The chemical problem of this site was one of mixed surfaces. The target was the HEPN domain-containing protein of Lactococcus garvieae, possibly only one domain of it, and the binder was an antibody Fv. The target offered aromatic rings (Y56, Y59, Y79, Y127) and the greasy L73 and I74, but among them stood lysines (K63, K69, K130), acids (E21, E131) and a loop rich in glycine and asparagine (G60 to N64). A binder therefore had to bury hydrophobic surface without stranding charge. Every structure and outcome below is a model's prediction of the interface, not a laboratory measurement. Residues are numbered sequentially along each chain.

Target sequence: LNIEYSNVEKEFNDILYKYFESQKLQDLIERYLTVGQNQMRVSTALLVLTSAIESYIRYGNGKNPNLQKKLNLIICGAYNKENNVSKIIKDNRDWYIHAEESKERKKLSETDLLPYVIDLQNYLREYILKELGVKDIPEVNKLVRLL

Starting design: VH: EVQLQQSGPELVQPGASVKISCKTSGYIPLVSIFHWVKQSHGKSLEWIGGINLYNDYTSYKQSFKDKATLTVDKSSSTAYMELNSLTSEDSAVYYCATNDLAYWGQGTLVTVSA VL: DILLTQSPAILSVSPGERVSFSCRASQSVGNDLHWFQQRINGSPRLLIEYASKLVSGIPSRFSGSGSGTDFTLTINSVESEDIADYYCQQDNSYPDTFGSGTKLEIK

This is the structural model for those sequences.
């Protein structure tokens, strides 16, 4: 970790301030890191990530949108609802929480779910970095096609 | 409290373009979606599309993809919708709304006359 | 596109009566069904979100129920200020859609 550049030193101090200012942001980062630092089932990673997103994101007017709408806010391209990425993630979260689902809800296998979870991790990382005030965040290739 | 102020009425000729503004006052979260809704006289509401203020990503109802262009100016907290190639079928009141349609502008009447 | 069918098109009731508005979706929208009021010359006003959650500042005489495809907005005791058009709206699936509306009139 190099903080010897004057601009880097100021940005680093601002980032630390934002991190320590918000317990909710600290909790979000902890859950993100838990998924990245531990070997776990893809479905378990999905539940940890979606739970973290649900807990963190609120509108400032007291309104608490559902998971699908929270995903639309953080997943680049997910607001283009034609691809249904946010809905697929939400439906699979619901399937794994409830264990029993209607026939109209199709549960993805661990293999088919994996690219969604990887993309979600990357989007959440970008979101966290922006909340911390980090600039010039590199783009990451998406595994799930977003239009 | 959030308030949305839209630009005033427009009377335009067929084939022209119009750009409607929607300026917010009060605090809105950096991660917000601005929606645009059309209401033709005596008819129901029709969602046109929305724009994510955070990353400028847009979603349009298919029928409006070649008609409307959504943009935002973060420094002035103003959302814009441009309607092109106007016809009489585009005559309507156009609303902006945010926070999952909890806050609405007063509407902008667009009249396209021959 | 999810079609939201509202019935009836017009409700005429006396002050103090209980009134119910129906909204039926062409496919399930879970609880992503919201209700709006629009008075003459006014902007839409959110009344009920997520089928049954009363929005802050809305009178308690308003209530909502239902899930999936069948939804109801109820006014327990209609007041003269409730004269308006009422719309349901879904944002579960692309594209967002509104119902055809129900006009409430007071006799």
């Amino acid at each position: 970790l190099n903080i010897e550049y004057s601009n880097v030193e100021k940005e680093f101090n601002d980032i630390l301030y934002k991190y320590f200012e918000s317990q909710k942001l600290q909790d979000l980062i902890e859950r993100y890191l838990t998924v990245g630092q531990n070997q776990m089932r893809v479905s378990t990673a999905l539940l940890v990530l979606t739970s973290a997103i649900e807990s963190y994101i609120r509108y400032g007017n007291g309104k608490n949108p559902n998971l699908q709408k929270k995903l639309n806010l953080i997943i680049c391209g997910a607001y283009n609802k034609e691809n249904n990425v946010s809905k697929i993630i939400k439906d699979n979260r619901d399937w794994y929480i409830h264990a029993e689902e209607s026939k109209e809800r199709k549960k993805l296998s661990e293999t088919d779910l994996l690219p969604y979870v990887i993309d979600l991790q990357n989007y959440l990382r970008e979101y966290i970095l922006k909340e911390l005030g980090v600039k010039d965040i590199p783009e990451v290739n998406k595994l799930v096609r977003l239009l | 409290e959030v308030q949305l102020q839209q630009s005033g009425p427009e009377l335009v000729q067929p084939g022209a373009s119009v750009k409607i503004s929607c300026k917010t006052s009060g605090y809105i979260p950096l991660v917000s979606i601005f929606h645009w809704v059309k209401q033709s006289h005596g008819k129901s509401l029709e969602w046109i599309g929305g724009i994510n203020l955070y990353n400028d990503y847009t979603s349009y109802k298919q029928s409006f993809k070649d008609k409307a262009t959504l943009t935002v100016d973060k420094s002035s907290s103003t959302a814009y919708m441009e309607l092109n190639s106007l016809t009489s079928e585009d005559s309507a009141v156009y609303y902006c709304a945010t926070n999952d349609l909890a806050y609405w502008g007063q509407g902008t009447l667009v009249t396209v006359s021959a | 596109d999810i079609l939201l069918t509202q019935s009836p098109a017009i409700l005429s009731v006396s002050p103090g009566e209980r009134v119910s508005f129906s909204c039926r979706a062409s496919q399930s929208v879970g609880n992503d069904l919201h209700w709006f009021q629009q008075r003459i010359n006014g902007s839409p006003r959110l009344l009920i979100e997520y089928a049954s959650k009363l929005v802050s500042g809305i009178p308690s005489r308003f209530s909502g129920s239902g899930s999936g495809t069948d939804f109801t907005l109820t006014i327990n005791s209609v007041e003269s200020e409730d004269i308006a058009d009422y719309y349901c709206q879904q944002d579960n699936s692309y594209p967002d859609t509104f119902g055809s509306g129900t006009k409430l009139e007071i006799k």

In the starting design, heavy-chain V31 and I33 lay against target L73, heavy-chain H35 and S59 bonded to Y79, and heavy-chain D100 bonded to Y59. Light-chain D32 and D91 formed salt bridges with K69, and light-chain E49 formed one with K63.

One variant combined heavy-chain G50R (CDR-H2), heavy-chain Y103W (CDR-H3) and light-chain S93G (CDR-L3). Engineered into the best design so far, these mutations were predicted to loosen binding greatly, and they were dropped. The original residues had made only light contact, with target Y79, N61 and K87 respectively. The model could not place the variant reliably, so no new contacts can be read. Arginine's bulk and charge in place of glycine may have been hard to accommodate, but the three changes were not separated.

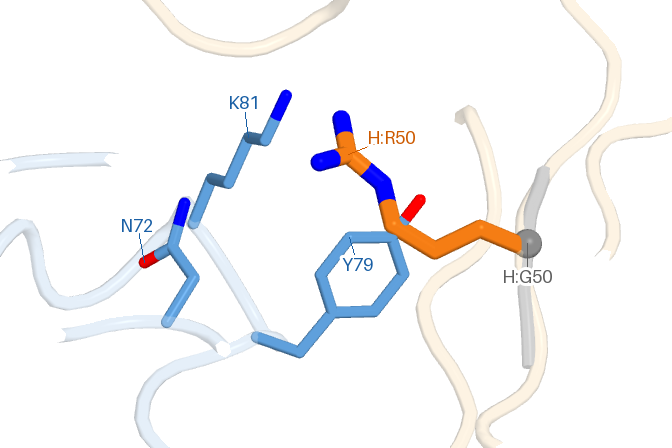
Heavy-chain G50R near target N72, Y79 and K81, with the old side chain gray, the new one orange and the target blue; the variant is laid onto the earlier design's pose. Only one of the repeated predictions is pictured each time, with dashes for its possible hydrogen bonds; the description keeps to bonds found in a majority of the models.

Another variant carried heavy-chain V31A (CDR-H1), D100E and A102G (both CDR-H3). Computationally, it bound far more favorably than the best design so far, and all three mutations were carried forward. The pose shifted. A31 still touched L73, and now also met Y127, while its backbone bonded to Y59 and Y127. E100 gave up its hydrogen bond to Y59 and its contact with K69, but lay against Y59, K63, P65 and Y79. G102 remained a light contact. Glutamate's extra length may have helped it reach more of the loop, though the gain belongs to the three mutations together.

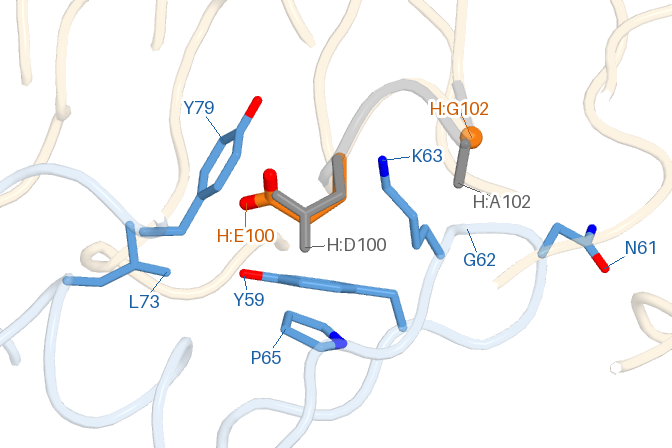
Heavy-chain D100E and A102G near target Y59, N61, G62, K63, P65, L73 and Y79, with the old binder laid onto the new pose.

Heavy-chain P29S (CDR-H1), N52H (CDR-H2) and E100N (CDR-H3) were then combined. Predicted binding was far down versus the best design so far, which stayed unchanged. P29 had rested on Y56 and Y59, the N52 side chain had bonded to the backbones of L73 and G77, and E100 had covered Y59, K63, P65 and Y79. No trustworthy placement emerged for the replacements. Asparagine lacks glutamate's negative charge, which may have suited K63 less well, but the other two mutations could equally be responsible.

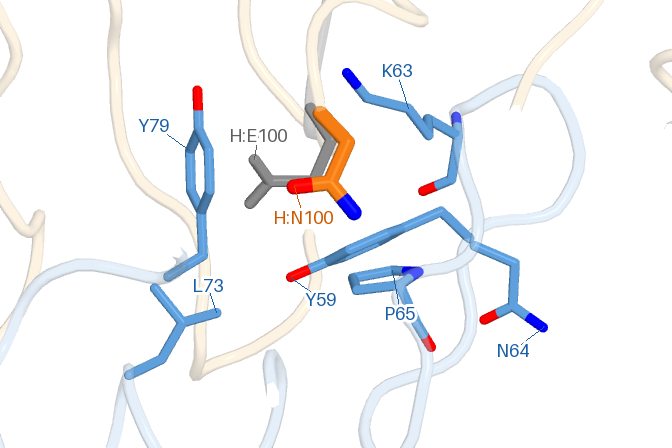
Heavy-chain E100N near target Y59, K63, N64, P65, L73 and Y79, with the variant laid onto the earlier design's pose.

The next variant joined heavy-chain Y27L and F34M (CDR-H1), heavy-chain Y57K (CDR-H2) and light-chain D96S (CDR-L3). With these in place, the target was predicted to be engaged better than by the best design so far, and the four were carried forward. L27 exchanged the tyrosine's hydrogen bonds to Y56 and E131 for contact with E21 and S22. K57 kept the tyrosine's contacts with G77 and A78, and position 34 touched nothing steadily before or after. S96 lost the aspartate's bonds to Y79 and N80, yet heavy-chain W47 gained contact with Y79 and S59 regained a bond to its backbone. Those gains may have offset the losses; no single mutation can be credited.

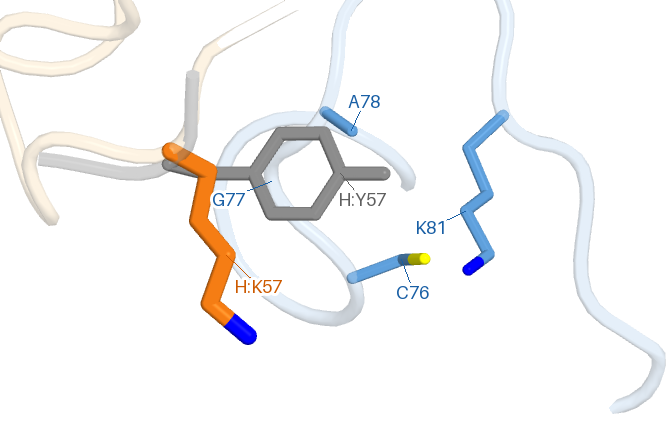
Heavy-chain Y57K near target C76, G77, A78 and K81.

Heavy-chain L30A (CDR-H1) was tested with light-chain Y50W (CDR-L2) and D91E (CDR-L3). With them, the predicted affinity of the binder for the target fell far, and the best design so far stood. L30 had lain against Y127, K130 and E131, with backbone bonds to Y127 and E131. Y50 had only grazed the target, while D91 had held a salt bridge with K63 and a bond to Y79. The variant's pose was too uncertain to interpret. Alanine offers less hydrophobic surface than leucine, a plausible but unisolated cause.

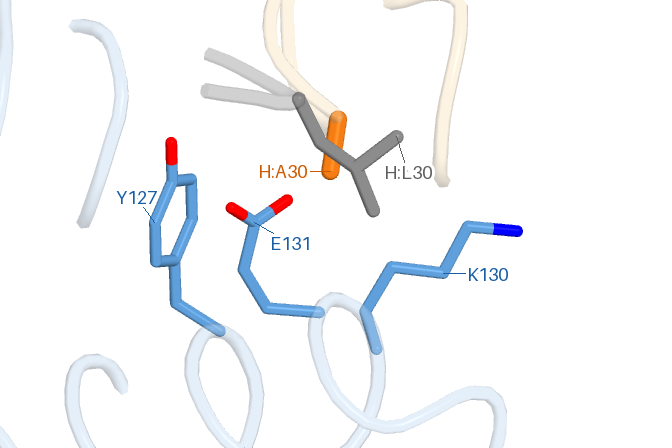
Heavy-chain L30A near target Y127, K130 and E131.

A further variant carried heavy-chain P29G, Y54R and N99Q with light-chain Y50N. Once these were introduced, the binder became a far weaker one by prediction, and none was kept. Y54, in CDR-H2, had covered I74, Y127 and K130; R54 instead formed a salt bridge with E131. G29 lost the proline's contacts with Y56 and Y59, Q99 exchanged contact with Y59 for a bond to the backbone of G60, and N50 touched nothing steadily. The pose shifted, and L27 left E21 and S22. The new salt bridge probably did not repay the lost aromatic contact.

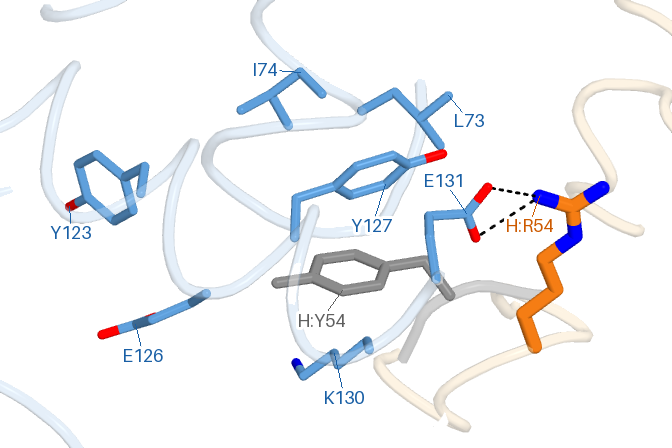
Heavy-chain Y54R near target L73, I74, Y123, E126, Y127, K130 and E131.

Heavy-chain N52S, E100D and Y103L were combined with light-chain E49H, a framework change. Engineered into the best design so far, they were predicted to loosen binding greatly, and they were rejected. D100 gained salt bridges with K63 and K69 but lost contact with P65. S52 kept G77 yet lost its bonds to the backbones of L73 and G77, L103 lost N61, and H49 kept K63 but lost its bond to the backbone of N64. New charge pairing apparently could not compensate for these combined losses.

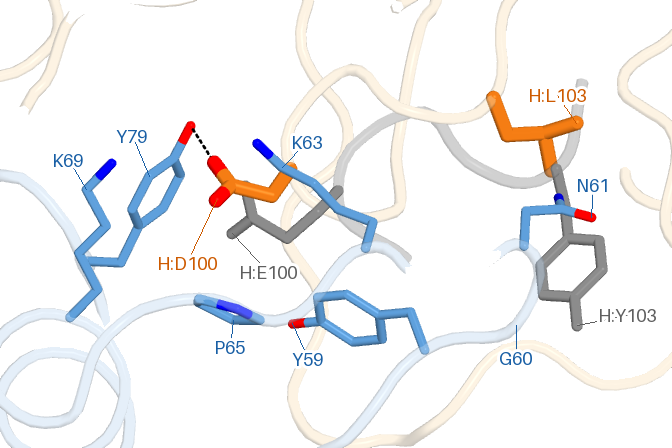
Heavy-chain E100D and Y103L near target Y59, G60, N61, K63, P65, K69 and Y79.

Heavy-chain L30I was paired with light-chain Y50S and Y94N. Computationally, this variant bound far less favorably than the best design so far, which was retained. L30 had contacted Y127, K130 and E131, and Y94 had lain against N80; none of the replacements could be placed with confidence. Isoleucine is as hydrophobic as leucine, so lost greasiness does not explain the result. Removing two tyrosine rings from the light chain may have contributed.

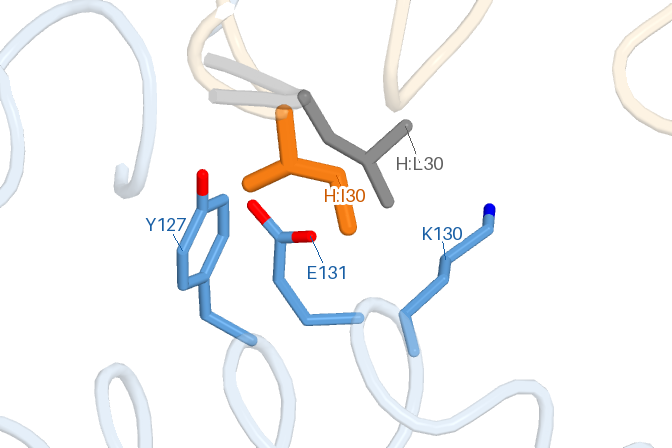
Heavy-chain L30I near target Y127, K130 and E131, with the variant laid onto the earlier design's pose.

Heavy-chain S32W (CDR-H1), heavy-chain Y54K and light-chain E49F came together. Predicted binding was far down versus the best design so far, and the mutations were discarded. W32 made broad new contacts with Y56, I57, L73 and Y127, and F49 covered G62 and K63. K54, however, exchanged the tyrosine's contacts with I74, Y127 and K130 for a salt bridge with E131. The pose shifted, costing L27 and P29 contacts. Tryptophan's bulk may have forced that shift, although the variant does not prove it.

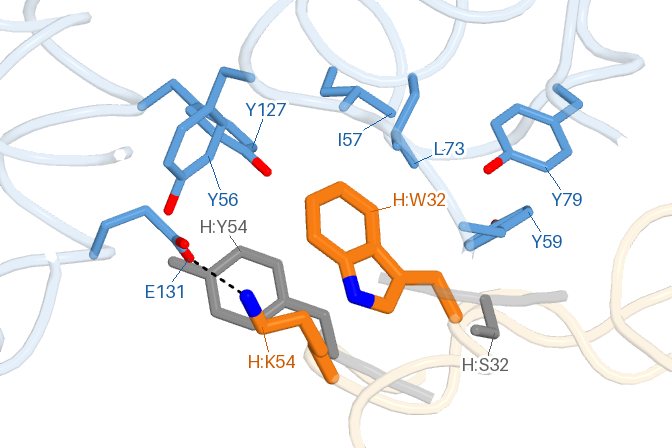
Heavy-chain Y54K and S32W near target Y56, I57, Y59, L73, Y79, Y127 and E131, with the old binder laid onto the new pose.

Heavy-chain Y54F and E100D were joined by light-chain S96E. With these in place, the target was predicted to be engaged far worse than by the best design so far, which was unchanged. F54 kept contact with I74, Y127 and K130 but lost the backbone bond to K130. D100 kept Y59 and K63 but lost P65 and its backbone bond to K63. E96 still only grazed Y79, while S59 lost its bond to that residue's backbone. Aspartate's shorter side chain may explain the lost P65 contact, but not necessarily the whole decline.

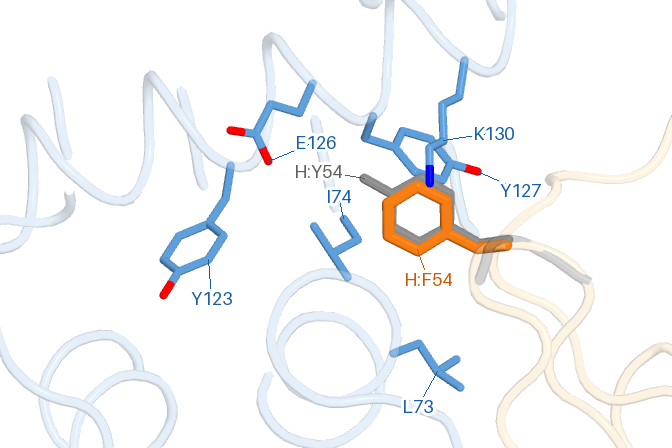
Heavy-chain Y54F near target L73, I74, Y123, E126, Y127 and K130.

Heavy-chain L30D, K57R and Y103V formed another variant. With them, the predicted affinity fell far, and the earlier residues were kept. L30 had met Y127, K130 and E131, K57 had met G77 and A78, and Y103 had met N61. No dependable pose replaced those contacts. An aspartate at position 30 would have put negative charge near E131, a likely but unisolated penalty.

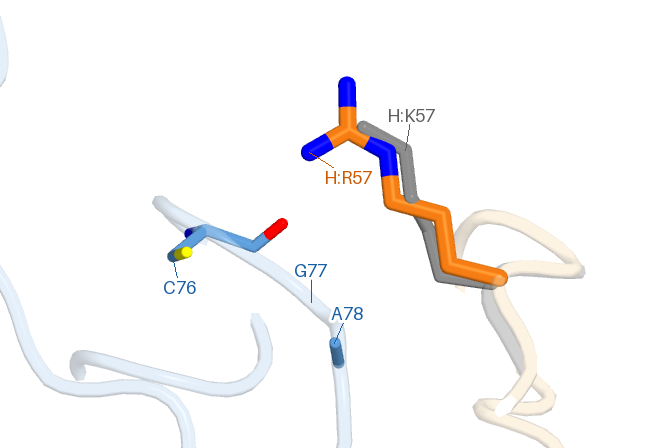
Heavy-chain K57R near target C76, G77 and A78, with the variant laid onto the earlier design's pose.

Heavy-chain L30T, N55D and Y103F were tested together. Once they were introduced, the binder became a far weaker one by prediction, and the best design so far remained. T30 kept its backbone bond to Y127 and its contact with E131, but lost the backbone bond to E131 and contact with Y127 and K130. D55 gained a salt bridge with K130, and F103 still touched N61. The pose shifted, and L27 lost E21 and S22. Threonine's smaller, more polar side chain may have covered Y127 less well.

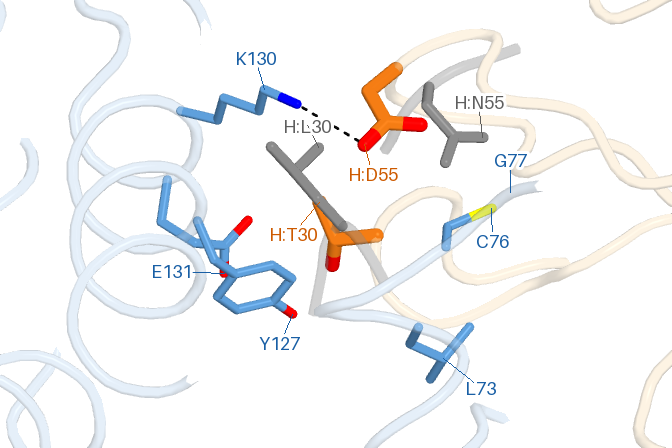
Heavy-chain L30T and N55D near target L73, C76, G77, Y127, K130 and E131.

Heavy-chain Y54F returned, now with G102S and Y103R, both in CDR-H3. Engineered into the best design so far, these mutations were predicted to loosen binding greatly, and none advanced. Y54 had covered I74, Y127 and K130, G102 had brushed N61 and G62, and Y103 had lain against N61. The model gave no reliable new arrangement. Arginine brought positive charge near a loop containing K63, which may have been unfavorable.

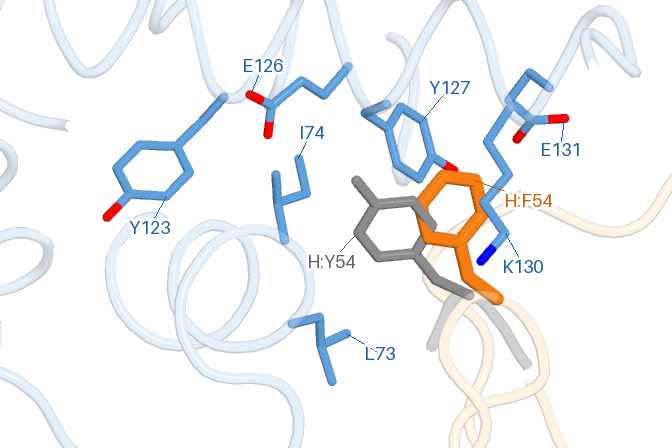
Heavy-chain Y54F near target L73, I74, Y123, E126, Y127, K130 and E131, with the variant laid onto the earlier design's pose.

Heavy-chain S32N, N52L and L101E were combined. Computationally, the variant bound far less favorably than the best design so far, and it was set aside. S32 and L101 had made only slight contacts, but the N52 side chain had bonded to the backbones of L73 and G77. The new pose was unreliable. Leucine cannot make side-chain hydrogen bonds, so losing those two is a reasonable partial explanation.

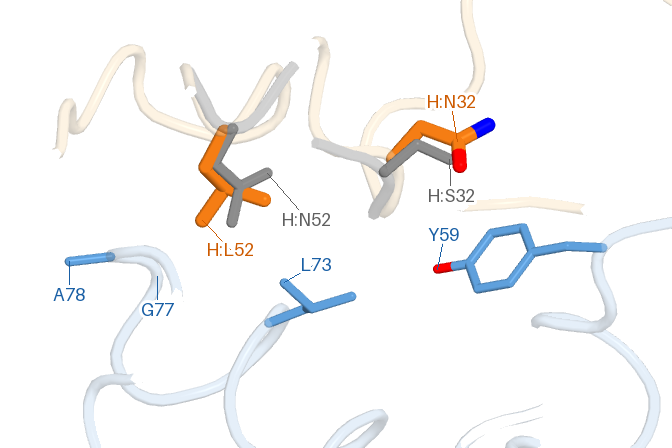
Heavy-chain N52L and S32N near target Y59, L73, G77 and A78, with the variant laid onto the earlier design's pose.

Heavy-chain S59T and L101G were paired with light-chain Y50F and S96L. Predicted binding was far down versus the best design so far, which was kept. The binder settled in a different pose: F50 lay against K142 and R145, and L96 against L147. T59 lost the serine's bond to the backbone of Y79, and G101 had no steady contact. Added light-chain hydrophobicity may have favored the other surface, but the contacts do not show which mutation caused the move.

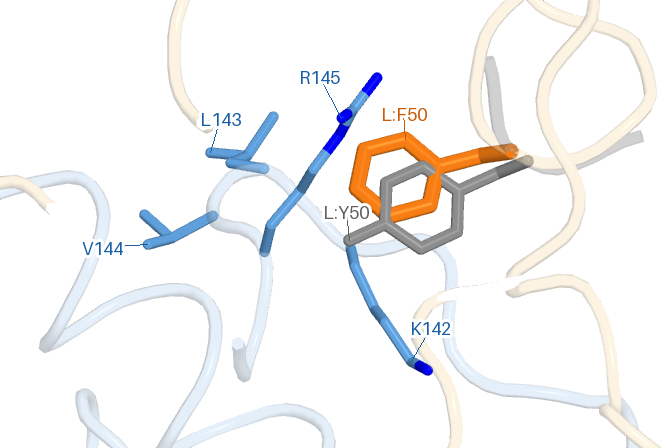
Light-chain Y50F near target K142, L143, V144 and R145, with the old binder laid onto the new pose.

Heavy-chain L30D, Y54D and E100W formed the next combination. With these in place, the target was predicted to be engaged far worse than by the best design so far, and all three were refused. The original residues had spanned Y127, K130 and E131, then I74, and finally Y59, K63 and P65. No confident replacement contacts were found. Two new aspartates near E131 may have introduced repulsion, while tryptophan removed the negative charge beside K63.

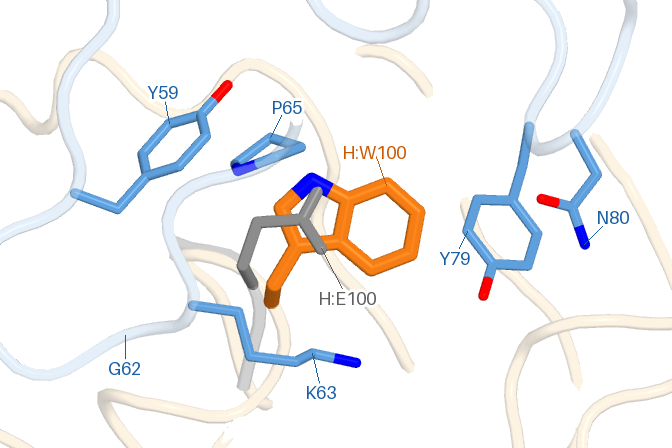
Heavy-chain E100W near target Y59, G62, K63, P65, Y79 and N80, with the variant laid onto the earlier design's pose.

Heavy-chain N55T was joined by light-chain V55L (CDR-L2) and D91Q. With them, the predicted affinity of the binder for the target fell far, and the best design so far was left intact. Heavy-chain N55 had only skimmed L73, C76 and G77, light-chain V55 had rested on N61, and D91 had paired with K63 and bonded to Y79. The variant had no trustworthy pose. Glutamine is neutral and cannot form that salt bridge, but D91E had kept the charge and also fared badly in combination, so charge alone may not be enough.

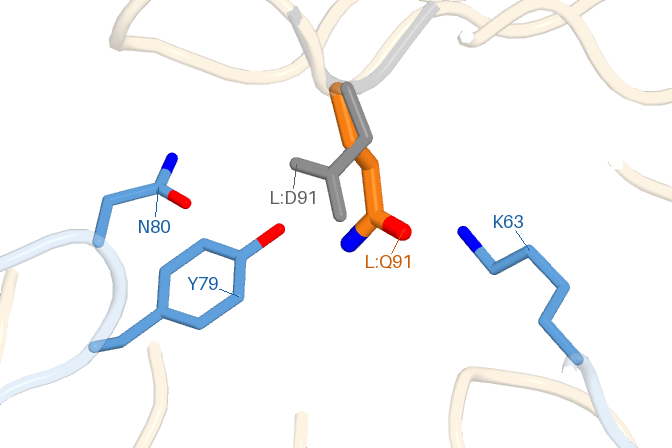
Light-chain D91Q near target K63, Y79 and N80, with the variant laid onto the earlier design's pose.

The overall best design was the one carrying heavy-chain Y27L, V31A, F34M, Y57K, D100E and A102G with light-chain D96S. It was predicted to bind far better than the starting design.

Final design: VH: EVQLQQSGPELVQPGASVKISCKTSGLIPLASIMHWVKQSHGKSLEWIGGINLYNDKTSYKQSFKDKATLTVDKSSSTAYMELNSLTSEDSAVYYCATNELGYWGQGTLVTVSA VL: DILLTQSPAILSVSPGERVSFSCRASQSVGNDLHWFQQRINGSPRLLIEYASKLVSGIPSRFSGSGSGTDFTLTINSVESEDIADYYCQQDNSYPSTFGSGTKLEIK

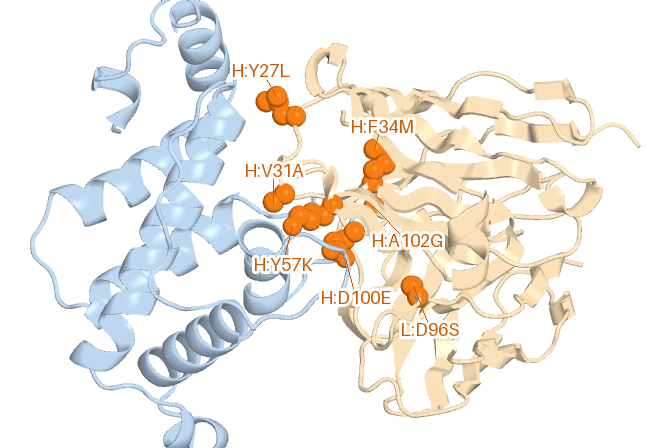
The whole final complex, with the target pale blue, the binder pale orange and the side chains that differ from the start shown as orange spheres.

The predictions favor a binder that meets this target's aromatic patch with a closely fitted heavy chain. At heavy-chain position 30, leucine was favored beside Y127, K130 and E131; alanine, isoleucine, threonine and aspartate all appeared in much weaker variants. Small A31 fitted between L73 and Y127. At position 54, tyrosine was favored over I74, Y127 and K130. Arginine and lysine gained a salt bridge with E131 without rescuing their variants, and phenylalanine and aspartate fared no better. N52 suited the exposed backbones of L73 and G77, and S59 that of Y79, so small polar side chains belong there.

Around K63, the predictions favor acids of the right length: heavy-chain E100, and light-chain E49 and D91. Heavy-chain Y103 served best against N61, and lysine was acceptable at position 57 beside G77 and A78. What to avoid is trading broad contact for one new salt bridge, adding acid near E131, or putting bulk where the fit is already close. These lessons keep their doubt, because every variant changed several residues at once and none isolated a single mutation.